This site asks a binder to cover a greasy patch of β-strands and loops while also satisfying the charged and polar groups around it. The target is a secreted protein, or possibly one domain of it, and the binder is a nanobody.

Target: MKLLSSILISCALFSGIAQASSSQAWNEQRQQMLKACLTASQFKNAHARGKPAEFDDQAGMSALLIEGVYPQKHMQQRTGTELCLYDRQHQRAFVSEWSPEAK

Starting nanobody: QVQLVESGGGLVQAGGSLRLSCAASGYTVNIIFNGWYRQAPGKERELVAGISRGGGKTYYADSVKGRFTISRDNAKNTVYLQMNSLKPEDTAVYYCAALYADDNLRLYWGQGTQVTVSS

Structure prediction before any mutation:
Amino acid sequence: MKLLSSILISCALFSGIAQASSSQAWNEQRQQMLKACLTASQFKNAHARGKPAEFDDQAGMSALLIEGVYPQKHMQQRTGTELCLYDRQHQRAFVSEWSPEAK
Amino acid sequence: QVQLVESGGGLVQAGGSLRLSCAASGYTVNIIFNGWYRQAPGKERELVAGISRGGGKTYYADSVKGRFTISRDNAKNTVYLQMNSLKPEDTAVYYCAALYADDNLRLYWGQGTQVTVSS
């Protein structure tokens, strides 16, 4: 009984532990991503918009929209949007300007 | 749909060079990012270089910075990875990737090309 119960409990514990660890790791990864994206942004008052998008696990990449104010004087306080791509493995962000209305 | 075809892989001695190409075909106007990933046996796939659609922004993993150069030829819809000073630890299957943006963000992959660096 103990050996069989231990096997069943181990399977359930692995599932529960994996789920809890994945949830906590995701929260830490999200905070690291936000910090990296905001640091990589060109904008004043940069902030995230919406939720991050995830790709499959093989990509190891998350995407996040960043909004803020262009710092250049000639932009006259215009707001803009960047797409931040976060490399989860290396914990580094790459930003590019994003113009969703330019479709 | 978008299709990506890698070429240029092969066997090279340590210290040598290779140039990988990634030709994109199909509806390519919405590709906003291209990347090169690599995957060695038993390892997770790693992003080693990336380039924005205008080509003005580039990304390199620390392990390849200064040795690898990503570039894009928009007229040919082709992204290149110039790999110099190759080391045995660069041995992997190299995959190109394209991030496509329309109503959704979607990542397309090539089939991969093997790079083997002998000591």

Structures and binding effects alike are presumably reasonable computed guesses, not measurements. Numbering is sequential along each chain and follows no antibody scheme. Every substitution is in the nanobody, and each variant is compared with the baseline, the best design so far.

## Variant 1

Q: What does I32→V + A101→H, in CDR1 and CDR3, do?

A: It is predicted to stabilize the complex. Position 32 gives up packing on target W98 and only grazes L83 and S96. Meanwhile H101 packs on W98, which alanine scarcely reached, so its ring may take over that job. Both substitutions enter the baseline.

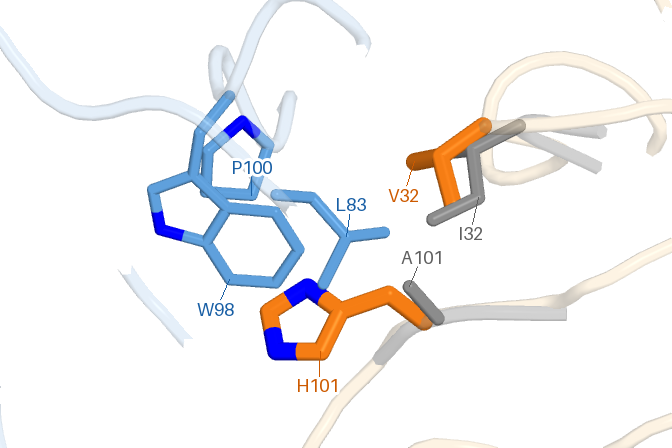
I32→V + A101→H near target L83, W98 and P100, with old side chains gray, new ones orange and target residues blue. Each close-up shows one of several predicted models, with close polar atoms joined by dashes; some don't hold up in repeat predictions, and the text doesn't count them.

## Variant 2

Q: How does R53→K + Y59→K + H101→V, in CDR2 and CDR3, fare?

A: Expected affinity falls sharply, and no reliable pose emerges. Y59 had hydrogen-bonded to target D87 and H90 and packed on D87, R92 and F94. Lysine lacks that ring and would bring positive charge near R92. Losing the H101 ring on target W98 may also hurt, whereas R53 only brushed S96.

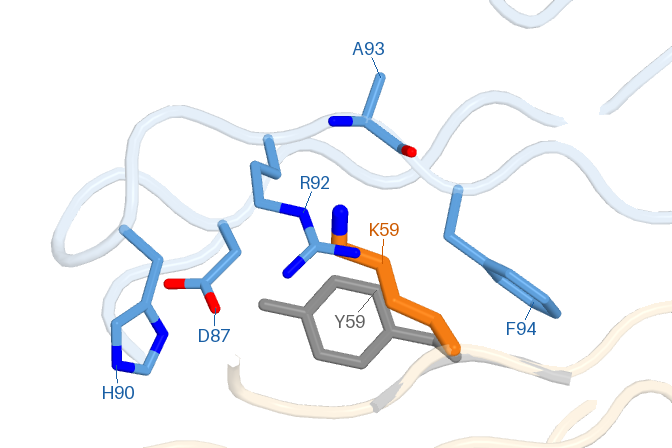
Y59→K overlaid on the baseline pose, by target D87, H90, R92 and F94.

## Variant 3

Q: What follows from N30→H + K57→L, in CDR1 and CDR2?

A: The pair is predicted to destabilize the complex greatly, leaving its arrangement uncertain. N30 only grazed the target's tail, while K57 packed on F94. Branched leucine may be a poor replacement for lysine's flexible chain, though either substitution could be responsible.

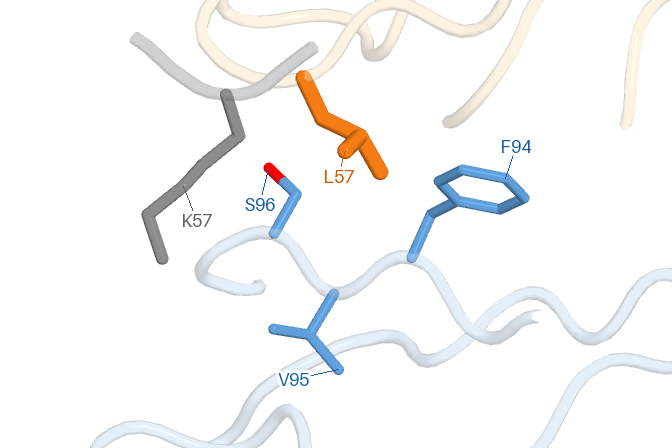
K57→L beside target F94, V95 and S96.

## Variant 4

Q: What happens with L99→G + L105→E in CDR3?

A: Affinity is expected to drop steeply, with no dependable pose. L99 packed on target F55 and L85, and L105 on F55 and W98. Glycine probably leaves a cavity, and glutamate would press a charge against aromatic rings.

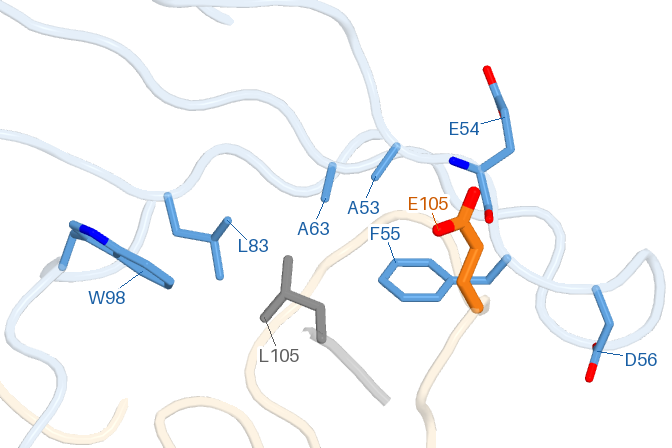
L105→E overlaid on the baseline pose, near target F55, D56 and W98.

## Variant 5

Q: What is the effect of F33→V + T58→L, in CDR1 and CDR2?

A: The complex is predicted to be far less stable, and its geometry is unresolved. F33 lay against target M61, L85 and F94, a span that valine is probably too short to cover. T58 made only glancing contact with F94.

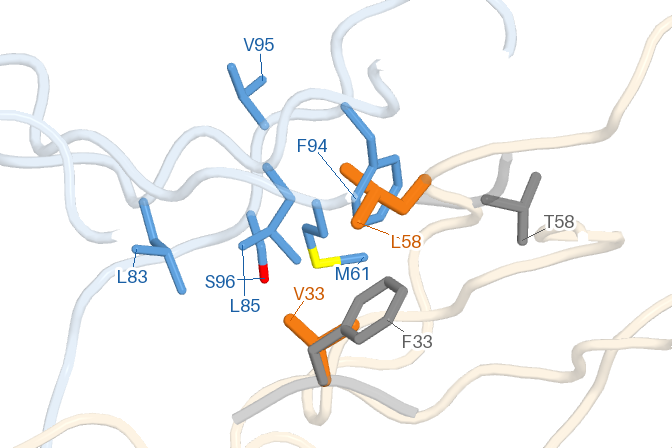
F33→V + T58→L overlaid on the baseline pose, near target M61, L85 and F94.

## Variant 6

Q: How does R53→H + K57→V in CDR2 compare?

A: It is expected to reduce affinity greatly. H53 has no lasting contact, and V57 packs on target S96 instead of F94. The nanobody shifts, gaining CDR3 packing on target A53 and F55 but losing the hold of framework E46 on Q89 and H90, and the packing of Y59 on D87. Shortening residue 57 may trigger the slip.

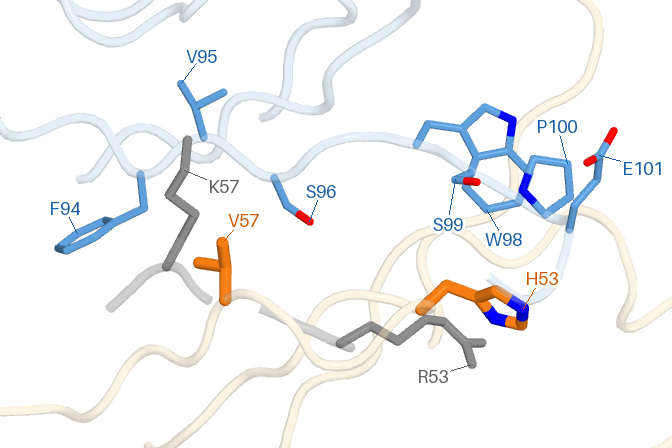
R53→H + K57→V near target F94, S96 and W98.

## Variant 7

Q: What comes of F33→L + Y59→F + L99→Y, spanning all three CDRs?

A: Strong destabilization is predicted, without a trustworthy pose. F59 lacks the hydroxyl for bonding to target D87 and H90. L33 removes a ring from beside target M61, L85 and F94, and Y99 may crowd F55 and L85. Their effects cannot be separated.

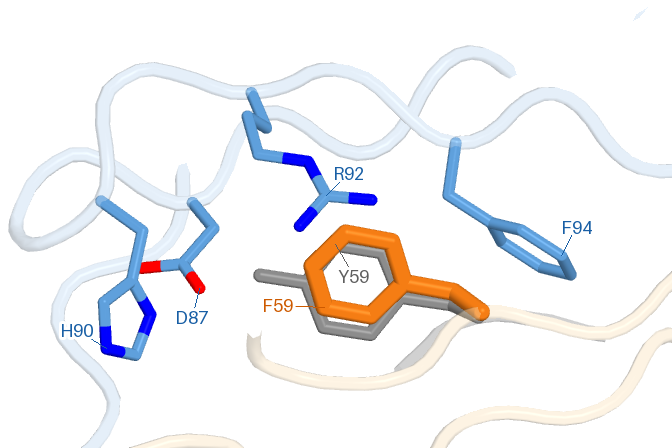
Y59→F overlaid on the baseline pose, by target D87, H90, R92 and F94.

## Variant 8

Q: What does Y27→L + I51→N, in CDR1 and CDR2, change?

A: It is expected to cut affinity severely. Faint contacts with target K103 and F94 vanish, and the pose moves. Nanobody L107 gains packing on target F55 and W109 a hydrogen bond to D56, but Y37 loses its bond to the A59 backbone and E46 leaves Q89 and H90. The original residues may support the nanobody's own loops.

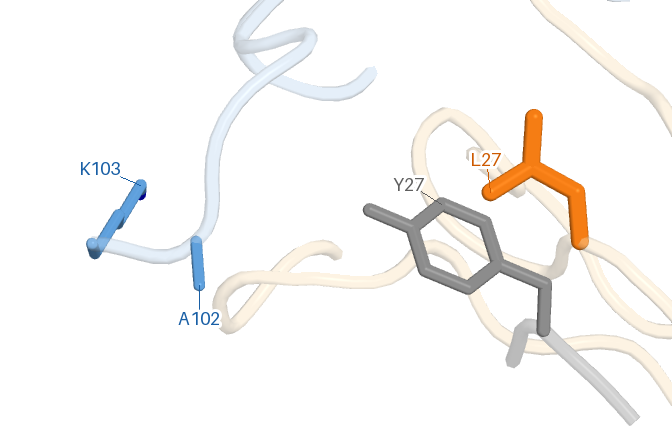
Y27→L near target A102 and K103.

## Variant 9

Q: Where does S52→T + Y59→S in CDR2 lead?

A: It is predicted to destabilize the complex markedly, and no pose is credible. S52 only skimmed target F94 and S96, so Y59 is the likelier loss. Serine keeps a hydroxyl but probably cannot carry it out to target D87 and H90.

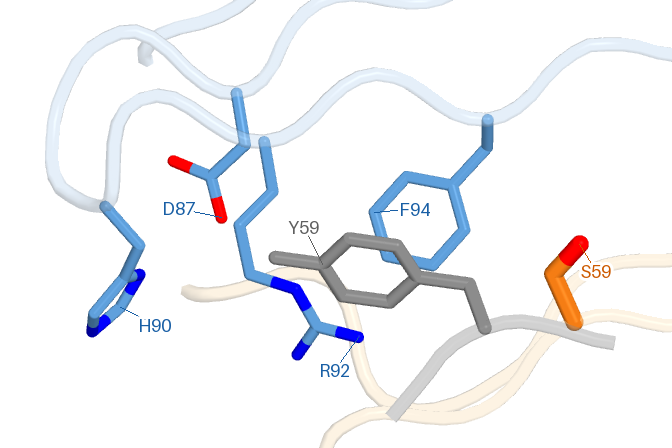
Y59→S near target D87, H90, R92 and F94.

## Variant 10

Q: How does R53→G + R106→E, in CDR2 and CDR3, fare?

A: Enhanced affinity is expected. Neither new residue holds a steady contact, and R53 had only brushed target S96. Elsewhere, nanobody V32 gains packing on target L83, S52 on F94 and L107 on F55. The benefit seems indirect, perhaps arising from loop shape or reduced positive charge. Both substitutions are carried forward.

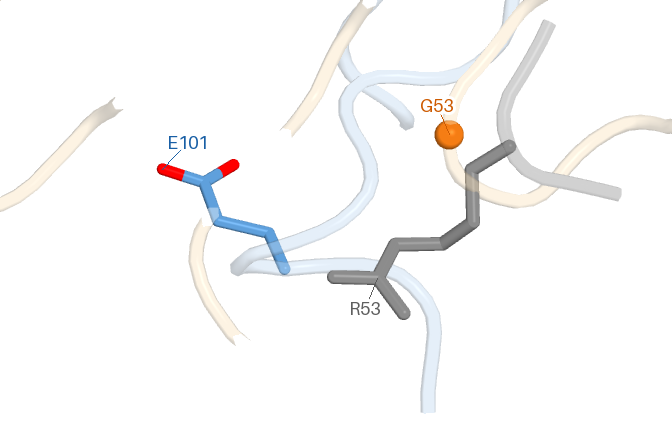
R53→G near target E101.

## Variant 11

Q: What results from F33→V + L99→F, in CDR1 and CDR3?

A: Predicted stability drops sharply, with no convincing pose. Both original residues packed on target L85, with F33 also covering M61 and F94, and L99 covering F55. A ring at 99 apparently cannot replace the one at 33, and may itself fit badly.

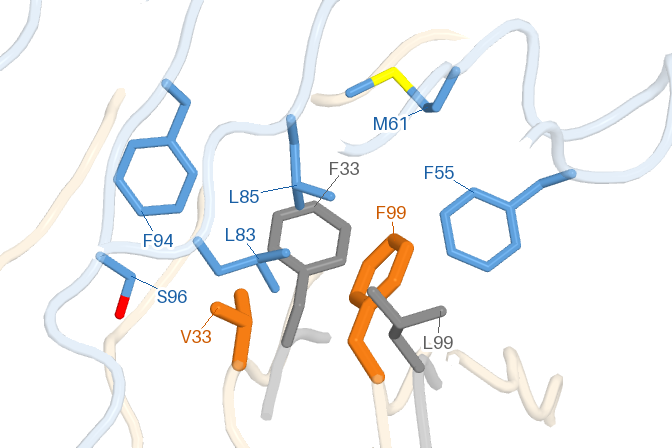
F33→V + L99→F among target F55, M61, L85 and F94.

## Variant 12

Q: What does L99→I + D102→L + L105→F in CDR3 do?

A: The trio is predicted to stabilize the complex. I99 keeps the packing on target F55 and L85, and position 102 still has no steady partner. Where leucine reached target F55 and W98, F105 also reaches A53, A63 and L83, suggesting a better-filled hollow. Nanobody W109 also gains packing on target Q58. All three join the baseline.

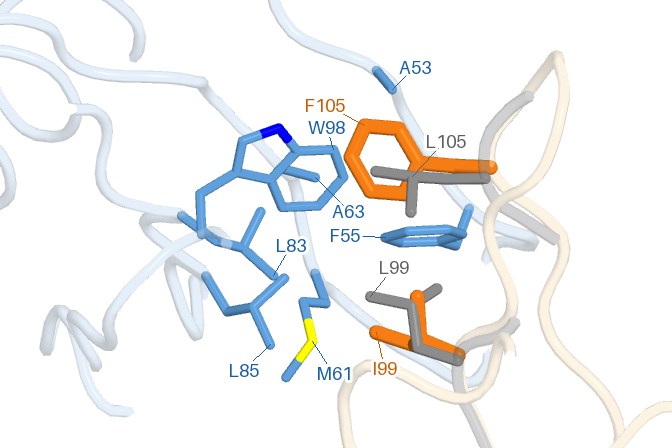
L99→I + L105→F among target A53, F55, A63, L83, L85 and W98.

## Variant 13

Q: What happens with G53→R + F105→L, in CDR2 and CDR3?

A: These reversions are expected to reduce affinity. L105 retains target F55 and W98 but releases A53, A63 and L83, while R53 merely grazes S99. Nanobody V32 also loses packing on target P100, and R45 a backbone hydrogen bond with Q89.

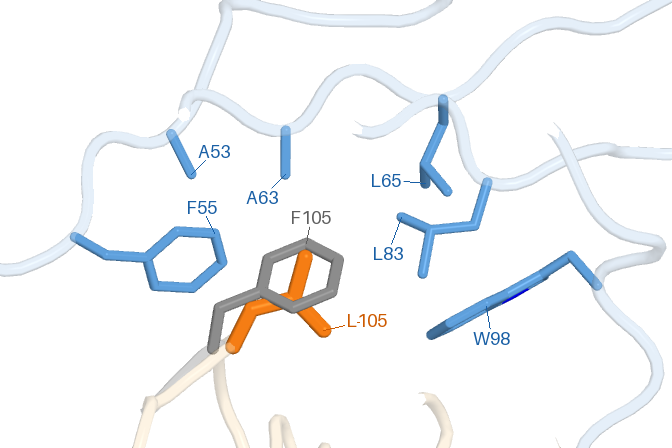
F105→L near target A53, F55, A63, L83 and W98.

## Variant 14

Q: How does N30→S + G54→S + G56→S, in CDR1 and CDR2, compare?

A: It is predicted to destabilize the complex. At positions that had no steady partners, S30 hydrogen-bonds to the target K103 backbone, S54 bonds to E97 and S56 brushes it. However, nanobody K57 loses its bond to the target V95 backbone and its packing on S96, and V32 leaves P100. The new, probably exposed bonds seem not to compensate.

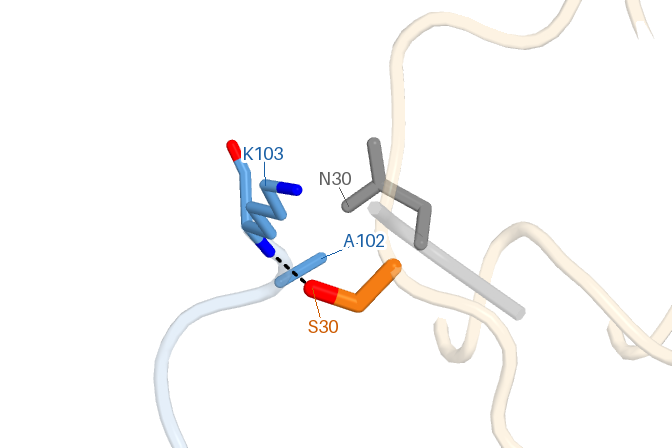
N30→S near target A102 and K103, with the baseline nanobody overlaid on the new pose.

## Variant 15

Q: What follows from V29→F + G54→S, in CDR1 and CDR2?

A: Expected affinity is essentially unchanged. Neither position had a steady partner, and now F29 only skims target A102 while S54 stays free. Nanobody V32 loses target P100, apparently at little cost. The baseline stands.

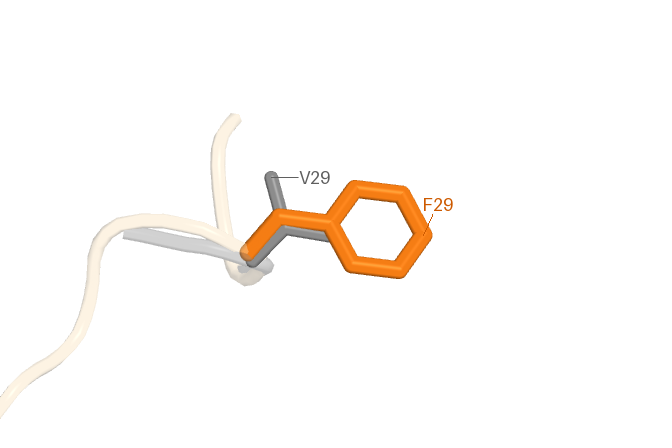
V29→F, with no target residue near enough to draw.

## Variant 16

Q: What is the effect of D103→E + F105→L in CDR3?

A: Reduced affinity is expected. Nanobody position 103 has no steady contact either way, while L105 again gives up target A53, A63 and L83. K57 also loses its bond to the target V95 backbone. Together with variant 13, this points to leucine underfilling the hollow.

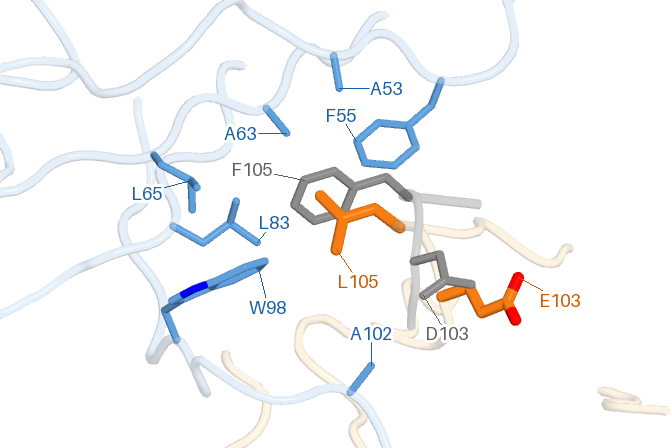
D103→E + F105→L near target F55, A63, L83, W98 and A102.

## Variant 17

Q: What comes of S52→M + L107→A, in CDR2 and CDR3?

A: The complex is predicted to lose stability. M52 extends its packing from target F94 to L85 and S96, and nanobody L47 gains F94, but K57 loses it, perhaps crowded out. A107 trades target F55 for D56, a poorer match for a nonpolar group. The contacts of nanobody V32 with target P100 and R45 with Q89 also go.

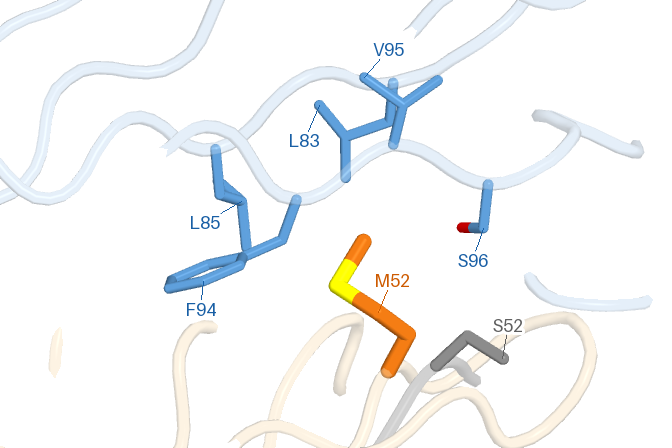
S52→M near target L85, F94 and S96.

## Variant 18

Q: How does L102→A + F105→M in CDR3 fare?

A: Predicted stability stays about level. M105 loses target A53 but keeps F55, A63, L83 and W98, so a long, flexible side chain seems able to replace the ring. Position 102 remains unengaged, and H101 gains packing on target P100. The baseline is retained.

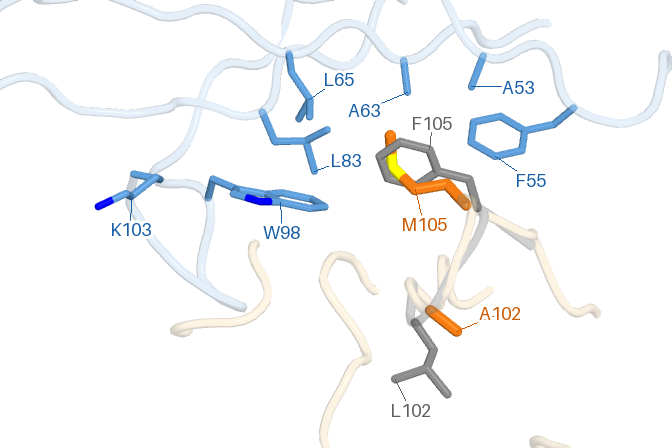
L102→A + F105→M near target F55, A63, L83 and W98.

## The resulting design

Variant 12 is the best overall. It carries I32→V + R53→G + L99→I + A101→H + D102→L + L105→F + R106→E, has a confidently modelled interface and is expected to bind far more tightly than the starting nanobody.

Final nanobody: QVQLVESGGGLVQAGGSLRLSCAASGYTVNIVFNGWYRQAPGKERELVAGISGGGGKTYYADSVKGRFTISRDNAKNTVYLQMNSLKPEDTAVYYCAAIYHLDNFELYWGQGTQVTVSS

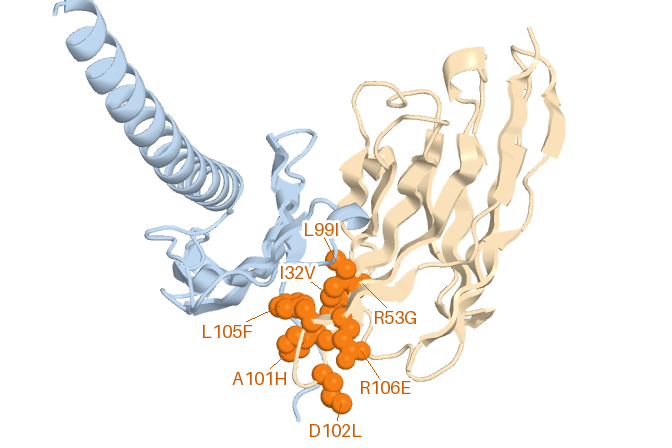
The whole final complex, with the target pale blue, the nanobody pale orange and side chains that differ from the start as orange spheres.

## What this target wants

The predictions favor close nonpolar coverage of the center: F33 on target M61, L85 and F94, isoleucine or leucine at 99 on F55 and L85, and phenylalanine or methionine at 105 reaching A63 and L83. Nanobody V32 and H101 flank target W98, and L107 covers F55.

At the rim, they favor Y59, with its ring on target R92 and F94 and its hydroxyl toward D87 and H90, and the long K57 along F94 to S96. The framework adds hydrogen bonds from Y37 to target A59, R45 to Q58, E46 to H90, Y60 to R92 and W109 to D56, plus a salt bridge from D62 to R92.

Because substitutions always came in groups, individual blame is inferred. The predictions argue against shrinking F33, replacing Y59 or K57, putting glycine or a ring at 99 or a charge at 105, disturbing Y27 and I51 together, and adding peripheral contacts at the expense of established ones.